The target is a TRASH domain-containing protein from the PVC group.

Target sequence: MKILQLTAFLALSGSLLFTSSCGEAVSAKPYPLDTCLVSGEKLGEMGAPVVINHEGQEIKFCCKSCLPDFKEDPAKYLKKLTEKKD

Starting antibody Fv, numbered sequentially along each chain: VH: QVQLQQPGTDLVKPGASVKLSCKASGYTSKWVQIHWVKQRPGQGLEWIGNINLEKGYTNQNEKFKNKATLTVDKSSSTAYMHLSSLTSEDSAVYYCAILGQIDDYWGQGTTLTVSS VL: DIVMTQSQKFMSTSVGDRVSVTCKASQNVGNYLAWYQQKPGQSPKALIYSATKRHSGVPDRFTGSGSGTDFTLTISDVQSEDLTEYFCEQNYSEPWTFGGGTKLEIK

Co-folded model of the target and the binder:
Amino acid sequence: MKILQLTAFLALSGSLLFTSSCGEAVSAKPYPLDTCLVSGEKLGEMGAPVVINHEGQEIKFCCKSCLPDFKEDPAKYLKKLTEKKD
Amino acid sequence: QVQLQQPGTDLVKPGASVKLSCKASGYTSKWVQIHWVKQRPGQGLEWIGNINLEKGYTNQNEKFKNKATLTVDKSSSTAYMHLSSLTSEDSAVYYCAILGQIDDYWGQGTTLTVSS
Amino acid sequence: DIVMTQSQKFMSTSVGDRVSVTCKASQNVGNYLAWYQQKPGQSPKALIYSATKRHSGVPDRFTGSGSGTDFTLTISDVQSEDLTEYFCEQNYSEPWTFGGGTKLEIK
């Protein structure tokens, strides 16, 4: 049971309710690159990519070591995603 | 050519600490992670964690978070693993490696013996 | 932790034979599976990454197969230098974990 997680009912977990739904599968735009957003290294060469959902956009990194850099200045890296610009 | 240099042996007493080194050279990637792996006879291989050589960011096996501390000296391209409160369970060969790339590179390992 | 099981600790074979070393993951690791060779007194040497892809310089007689939970390293036309130990490793989820090893011995 779960979901909806995030925001709307951060208020809760507890139970249920929700319906459905459901979350993850619908809420994120696919990551369009085959390289790590921070390091530029090809994905998969350092094990399974690290995947997060940042404000409705799927983001992939070559490893967990990229997360601190991304979190410090997301806008710096999000520029690489032309789909995030208007 | 990538090389990882490790000292061959270290002998220490129980309760002490030791700092193992791994000097990297010849790599071309801007994002290099040094992995540490423990091998005891009969126990196989255990992943301890890794450290980013440039930034010093670490990812570590929770099993070792109170035993091993990973650091780097970027100016000498050297990664270090500090092992504390040594017991006989810490006697092993410790490898450093660059893993997860199309090719892999391993140091020759440091044999640590903890003996009273 | 994901447990990697190599059910046979020892396998007997002869030069020129075909032998298969198996590895089972306790949960789905996709294709994030590597195979290593280790000779006595030496560091491990990577043979296969991404379950099926050979590292540079690895002879064609080494073939990786499988995905998900069941993986196989097959050595065709076994050479005398292949009579040593093999480990699988998953790099799908931290902590990365290794199989217990399979040692190939002469029959």

Nothing here was assayed; all structures and effects on binding are a model's predictions.

## Round 1

What is the expected binding outcome of VH Lys30His + Trp31Leu + Gln33Trp?

Result: Probably diminished binding. In CDR-H1, VH Trp31 lies against target Val38, Ser39, Glu41 and Cys66, VH Gln33 meets target Cys63, and VH Lys30 has no steady partner. The variant cannot be placed reliably, perhaps because it moves bulk from one contact to another. The starting design remains the current lead.

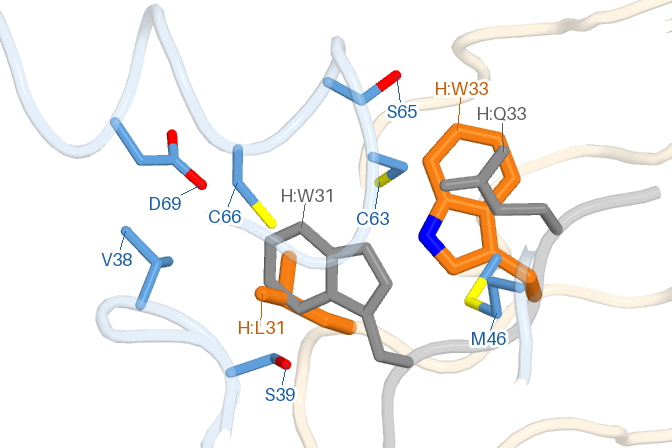
VH Trp31Leu + Gln33Trp near target Val38, Cys63 and Cys66, with old side chains gray, new ones orange and target residues blue. Only one of the repeated predictions is pictured each time, with dashes for its possible hydrogen bonds; the description keeps to bonds found in a majority of the models.

## Round 2

Should VH Asn52Ser + Asn59His + VL Tyr92Asp be considered a downgrade from the current lead?

Result: Yes, a predicted downgrade. VH Asn59 rests on target Lys64, while VH Asn52 and VL Tyr92 only graze target Ser65 and Ala48, respectively. No clear binding mode emerges, and no single swap can be blamed.

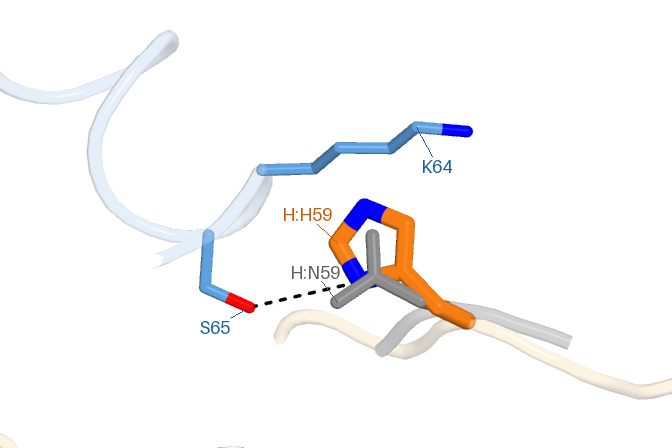
VH Asn59His beside target Lys64 and Ser65.

## Round 3

What does VH Tyr57Gly + VL Tyr32Arg do to the strength of the complex?

Result: It is predicted to weaken it. VH Tyr57 covers target Ser65 and Pro68 and hydrogen-bonds to Asp69; VL Tyr32 lies along target Gly47, Ala48 and Pro49. Removing both flat rings may explain why the variant finds no convincing position.

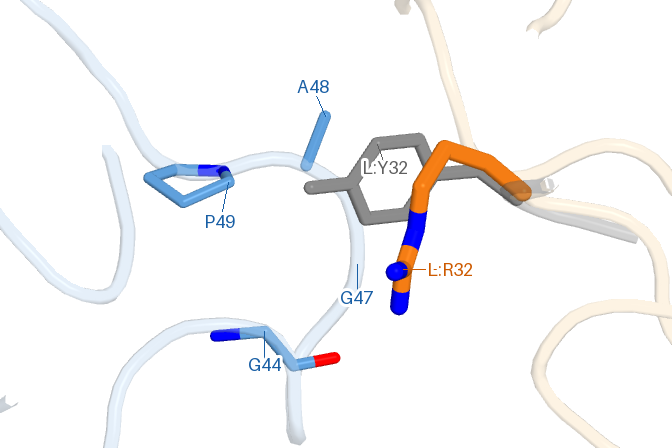
VL Tyr32Arg, overlaid on the earlier pose, near target Gly47, Ala48 and Pro49.

## Round 4

Is VH Trp31Leu + Asn59Gln + VL Asn91Val harmful or helpful?

Result: Harmful, the model suggests. Besides altering the VH contacts around target Val38 and Lys64, this replaces VL Asn91, which touches target Gly47 and bonds backbone to backbone with Ala48. The new arrangement is uncertain, as is the culprit.

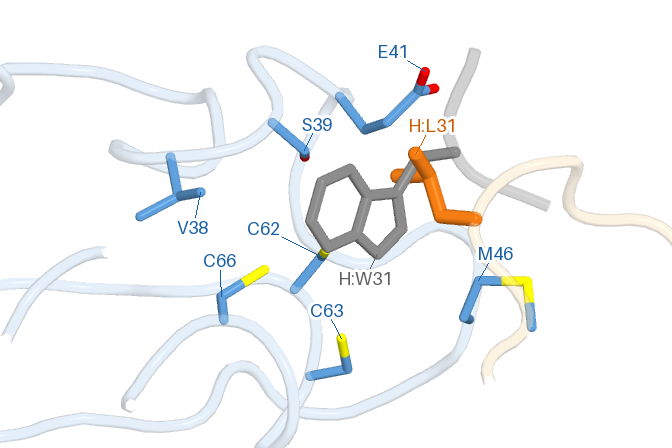
VH Trp31Leu near target Val38, Ser39, Glu41 and Cys66.

## Round 5

With VL Asn91Pro, would the binder hold the target more firmly?

Result: No, less firmly, by prediction. This swap alone leaves the docking in doubt. Proline restricts the backbone and lacks an amide hydrogen, so it may disturb how CDR-L3 pairs with target Ala48.

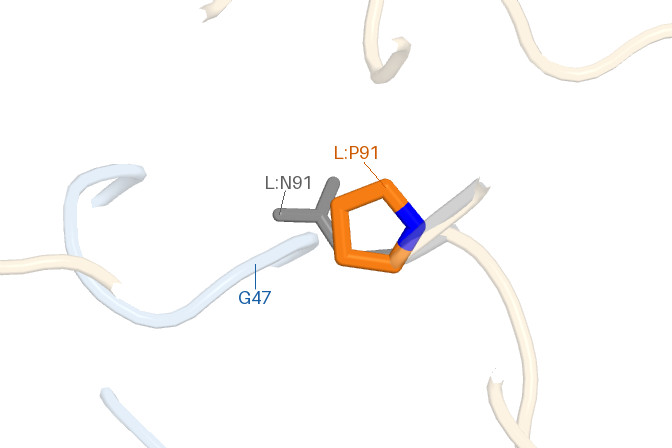
VL Asn91Pro, overlaid on the earlier pose, beside target Gly47.

## Round 6

Is binding lower or higher after VH Tyr57Asn + Leu99Gln?

Result: Lower, as modelled, with no dependable pose. Asparagine can hydrogen-bond but probably cannot span target Pro68 and Asp69 as tyrosine does. VH Leu99 only brushes target Glu45, though its swap could also matter.

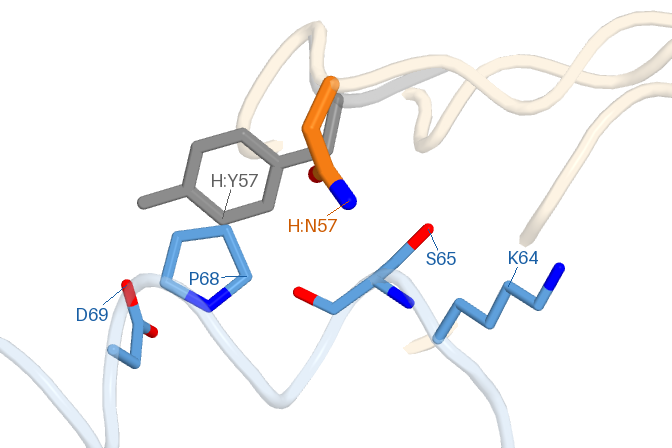
VH Tyr57Asn, overlaid on the earlier pose, near target Ser65, Pro68 and Asp69.

## Round 7

What binding outcome should we expect from VH Tyr57Asp?

Result: Probably diminished binding, and the placement becomes uncertain. Aspartate brings negative charge toward target Asp69, but the earlier replacements here were neutral, so the likelier common thread is loss of tyrosine's ring and hydroxyl.

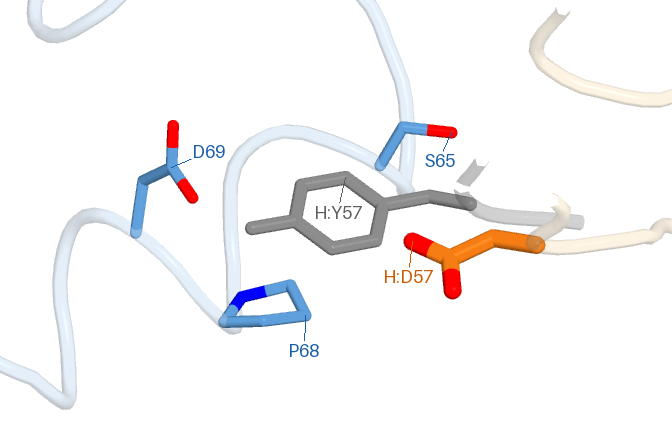
VH Tyr57Asp near target Ser65, Pro68 and Asp69.

## Round 8

Does VH Gln33Pro count as a downgrade from the current lead?

Result: No, essentially a lateral move in predicted binding. Glutamine's contact with target Cys63 gives way to proline's faint touch on Met46, while VH Trp31 gains contact with target Asp69. Glutamine seems dispensable, but the swap is not kept.

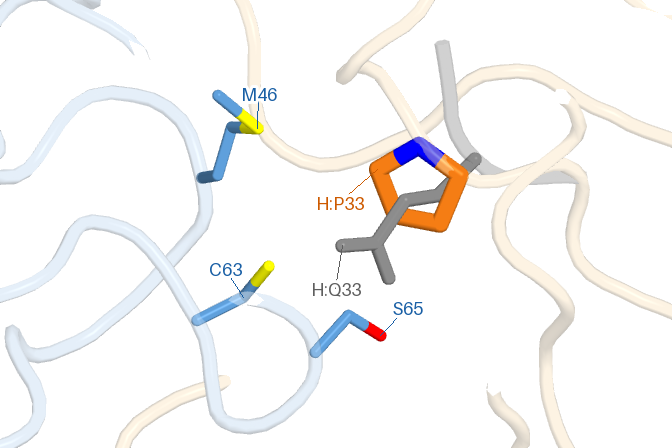
VH Gln33Pro near target Met46, Cys63 and Ser65.

## Round 9

What does VH Trp31Phe do to the strength of the complex?

Result: It weakens it in the model, which no longer settles on a pose. In these surroundings, the smaller ring may fail to cover the patch from target Val38 to Cys66. Aromatic character alone appears insufficient.

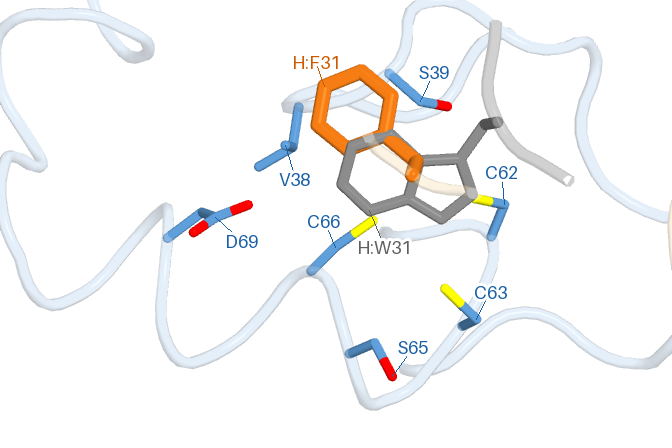
VH Trp31Phe near target Val38, Ser39 and Cys66.

## Round 10

Is VH Asn52Leu + Asn59Tyr + VL Tyr32Ile harmful or helpful?

Result: Harmful, according to the prediction. Larger side chains replace the asparagines near target Ser65 and Lys64, and a branched one replaces the ring over target Gly47 to Pro49. Either crowding or lost coverage could underlie the unresolved docking.

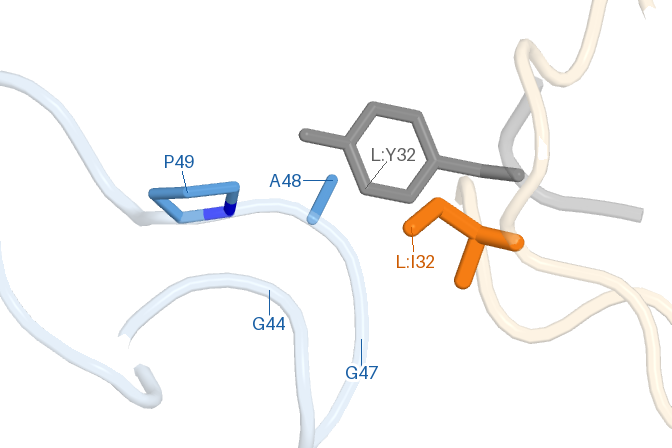
VL Tyr32Ile near target Gly47, Ala48 and Pro49.

## Round 11

Would VH Ser29Thr + Tyr57Ala + Leu99Arg give a firmer hold?

Result: No, a looser one is expected, with no trustworthy pose. Threonine could in principle keep serine's hydrogen bond to target Glu41, and arginine might suit target Glu45. Alanine, however, cannot supply tyrosine's bond to target Asp69, making it a plausible suspect.

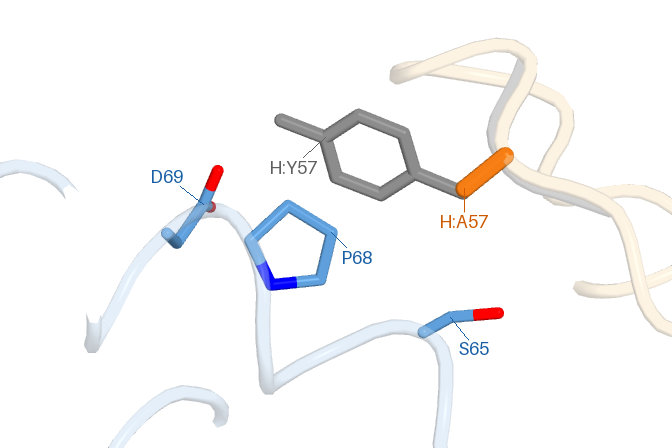
VH Tyr57Ala, overlaid on the earlier pose, near target Ser65, Pro68 and Asp69.

## Round 12

Is binding lower or higher after VH Trp31Asn + Tyr57Val + Gln101Asp?

Result: Predicted to be lower. Both aromatic contacts are removed, and an acid arrives where VH Gln101 bonds backbone to backbone with the acidic target Glu45. Any of these could leave the binder without a definite seat.

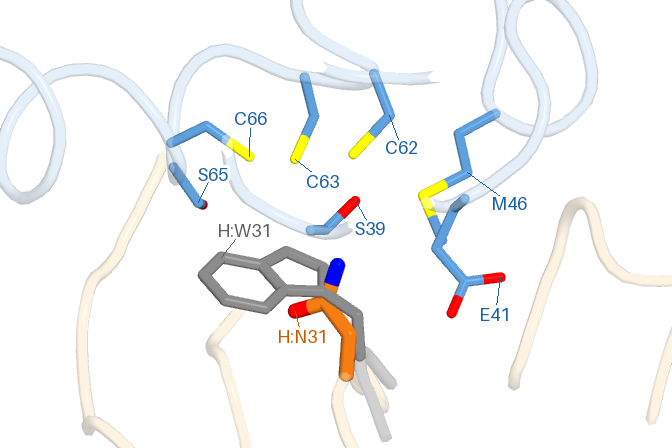
VH Trp31Asn, overlaid on the earlier pose, near target Ser39, Glu41 and Cys66.

## Round 13

What is the expected outcome of VH Gln101Arg + VL Tyr32Ile?

Result: Probably diminished binding. Arginine looks complementary to target Glu45, but no reliable structure shows them pairing. Losing the VL ring over target Gly47 to Pro49 may outweigh any benefit.

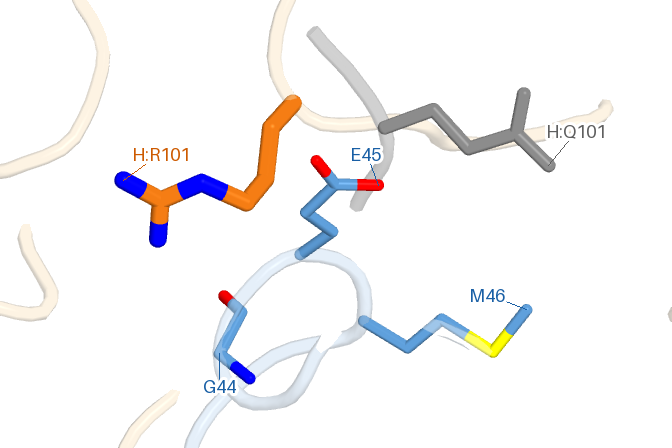
VH Gln101Arg, overlaid on the earlier pose, near target Gly44, Glu45 and Met46.

## Round 14

Should VH Tyr57Leu + VL Tyr92Met be considered a downgrade?

Result: Yes, a computed downgrade, again with uncertain placement. Leucine offers target Pro68 a greasy surface but has no hydroxyl for Asp69. The VL swap, at a marginal contact with target Ala48, cannot be judged separately.

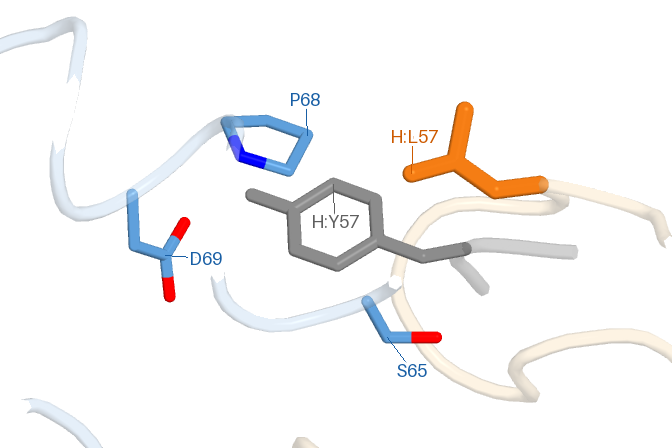
VH Tyr57Leu near target Ser65, Pro68 and Asp69.

## Round 15

What does VH Gly100Tyr + Ile102Thr + VL Glu94Asp do to the strength of the complex?

Result: It is predicted to strengthen it, and the variant becomes the current lead. In CDR-H3, VH Tyr100 leans on target Met46, replacing glycine's backbone hydrogen bond. Where isoleucine only skimmed target Glu45, VH Thr102 nestles against it and forms hydrogen bonds, and VH Gln101 now presses on it too.

VL Asp94 keeps the salt bridge to target Lys64, with less packing. Threonine's hydroxyl plausibly suits the acidic surface, but the swaps share the credit.

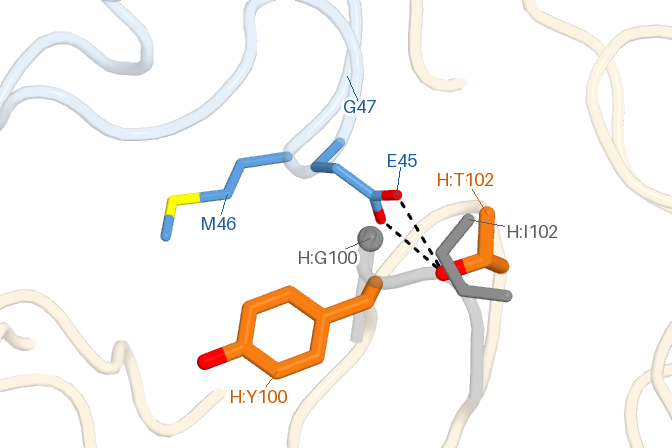
VH Gly100Tyr + Ile102Thr near target Glu45, Met46 and Gly47.

## Round 16

Is VH Tyr100Arg harmful or helpful?

Result: Helpful by a large predicted margin, making this the current lead. Arginine trades tyrosine's contact with target Met46 for a salt bridge to Glu41, and VH Trp31 gains contact with target Met46, Cys63 and Ser65. The swap alone earns the gain, probably through its long, positively charged side chain and the closer fit nearby.

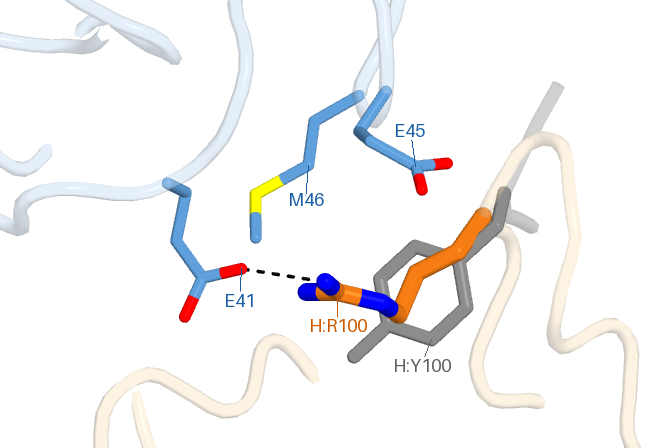
VH Tyr100Arg near target Glu41, Glu45 and Met46.

## Round 17

With VH Trp31Val + Gln33Leu, would the binder hold on more firmly?

Result: Yes, more firmly in the model, and both swaps are carried forward. VH Val31 covers less than tryptophan, keeping target Glu41 and Met46 and adding a backbone hydrogen bond to Glu41. VH Leu33 gives up glutamine's hydrogen bond to target Ser65 but fits against Met46 as well as Cys63.

Hydrogen bonds shift too: VH Lys30 takes over from VH Ser29 at target Glu41, and VH Asn52 from VH Asn59 at target Ser65, which VH Tyr57 no longer covers. Tryptophan is thus replaceable here, perhaps because VH Arg100 and Leu33 now support this region.

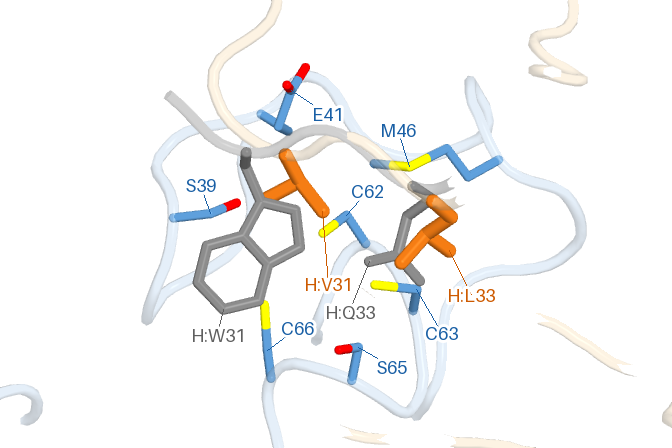
VH Trp31Val + Gln33Leu near target Glu41, Met46 and Cys63.

## Round 18

Is binding lower or higher after VH Ser29Arg + Leu99Ile?

Result: Neither; the prediction is essentially the same. Before and after, VH position 29 only skirts target Glu41, and VH position 99 target Glu45 and Met46. VH Arg100 gains contact with target Met46, but the new arginine forms no salt bridge. Neither swap is kept.

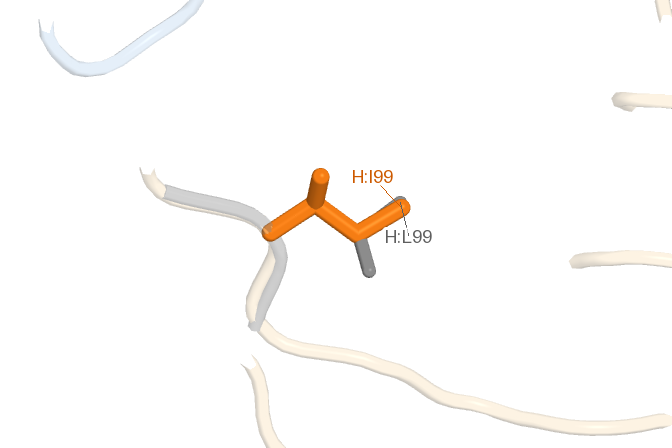
Close-up of VH Leu99Ile, with no target residue near enough to draw.

## What the predictions favor

The best design is that of round 17, with far better predicted binding than the start and a confidently modelled interface. It carries VH Trp31Val + Gln33Leu + Gly100Arg + Ile102Thr + VL Glu94Asp.

Final sequence: VH: QVQLQQPGTDLVKPGASVKLSCKASGYTSKVVLIHWVKQRPGQGLEWIGNINLEKGYTNQNEKFKNKATLTVDKSSSTAYMHLSSLTSEDSAVYYCAILRQTDDYWGQGTTLTVSS VL: DIVMTQSQKFMSTSVGDRVSVTCKASQNVGNYLAWYQQKPGQSPKALIYSATKRHSGVPDRFTGSGSGTDFTLTISDVQSEDLTEYFCEQNYSDPWTFGGGTKLEIK

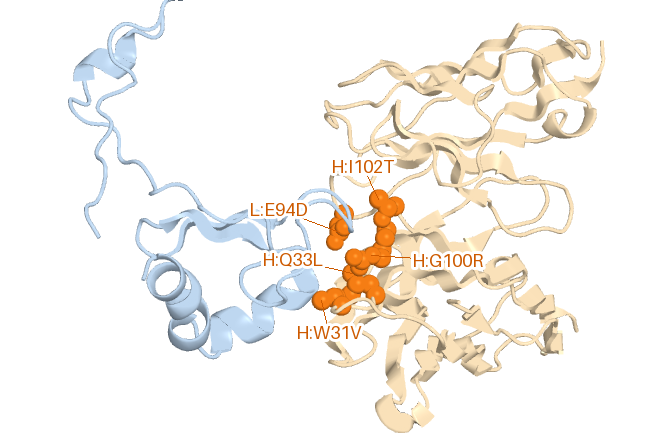
The final complex, with the target pale blue, the binder pale orange and side chains changed from the start as orange spheres.

The predictions favor meeting the target's acidic loop with arginine at VH 100 for Glu41 and a hydrogen-bonding side chain, such as threonine, at VH 102 for Glu45. Around target Met46 and Cys63 they favor nonpolar surfaces: VH Val31 and Leu33 together, with VL Trp96 also on Met46.

On the target's helix, the best design keeps VH Tyr57 against Pro68 and Asp69, VH Lys55 paired with Asp69, and an acid at VL 94 for Lys64. VL Tyr32 and Asn91 hold the target's Gly47 to Pro49 stretch.

The predictions discourage proline at VL 91, shrinking VH Trp31 without support nearby, and replacing VH Tyr57 or VL Tyr32, although the latter was only changed alongside other swaps. Added charge appears useful only where it actually reaches a partner.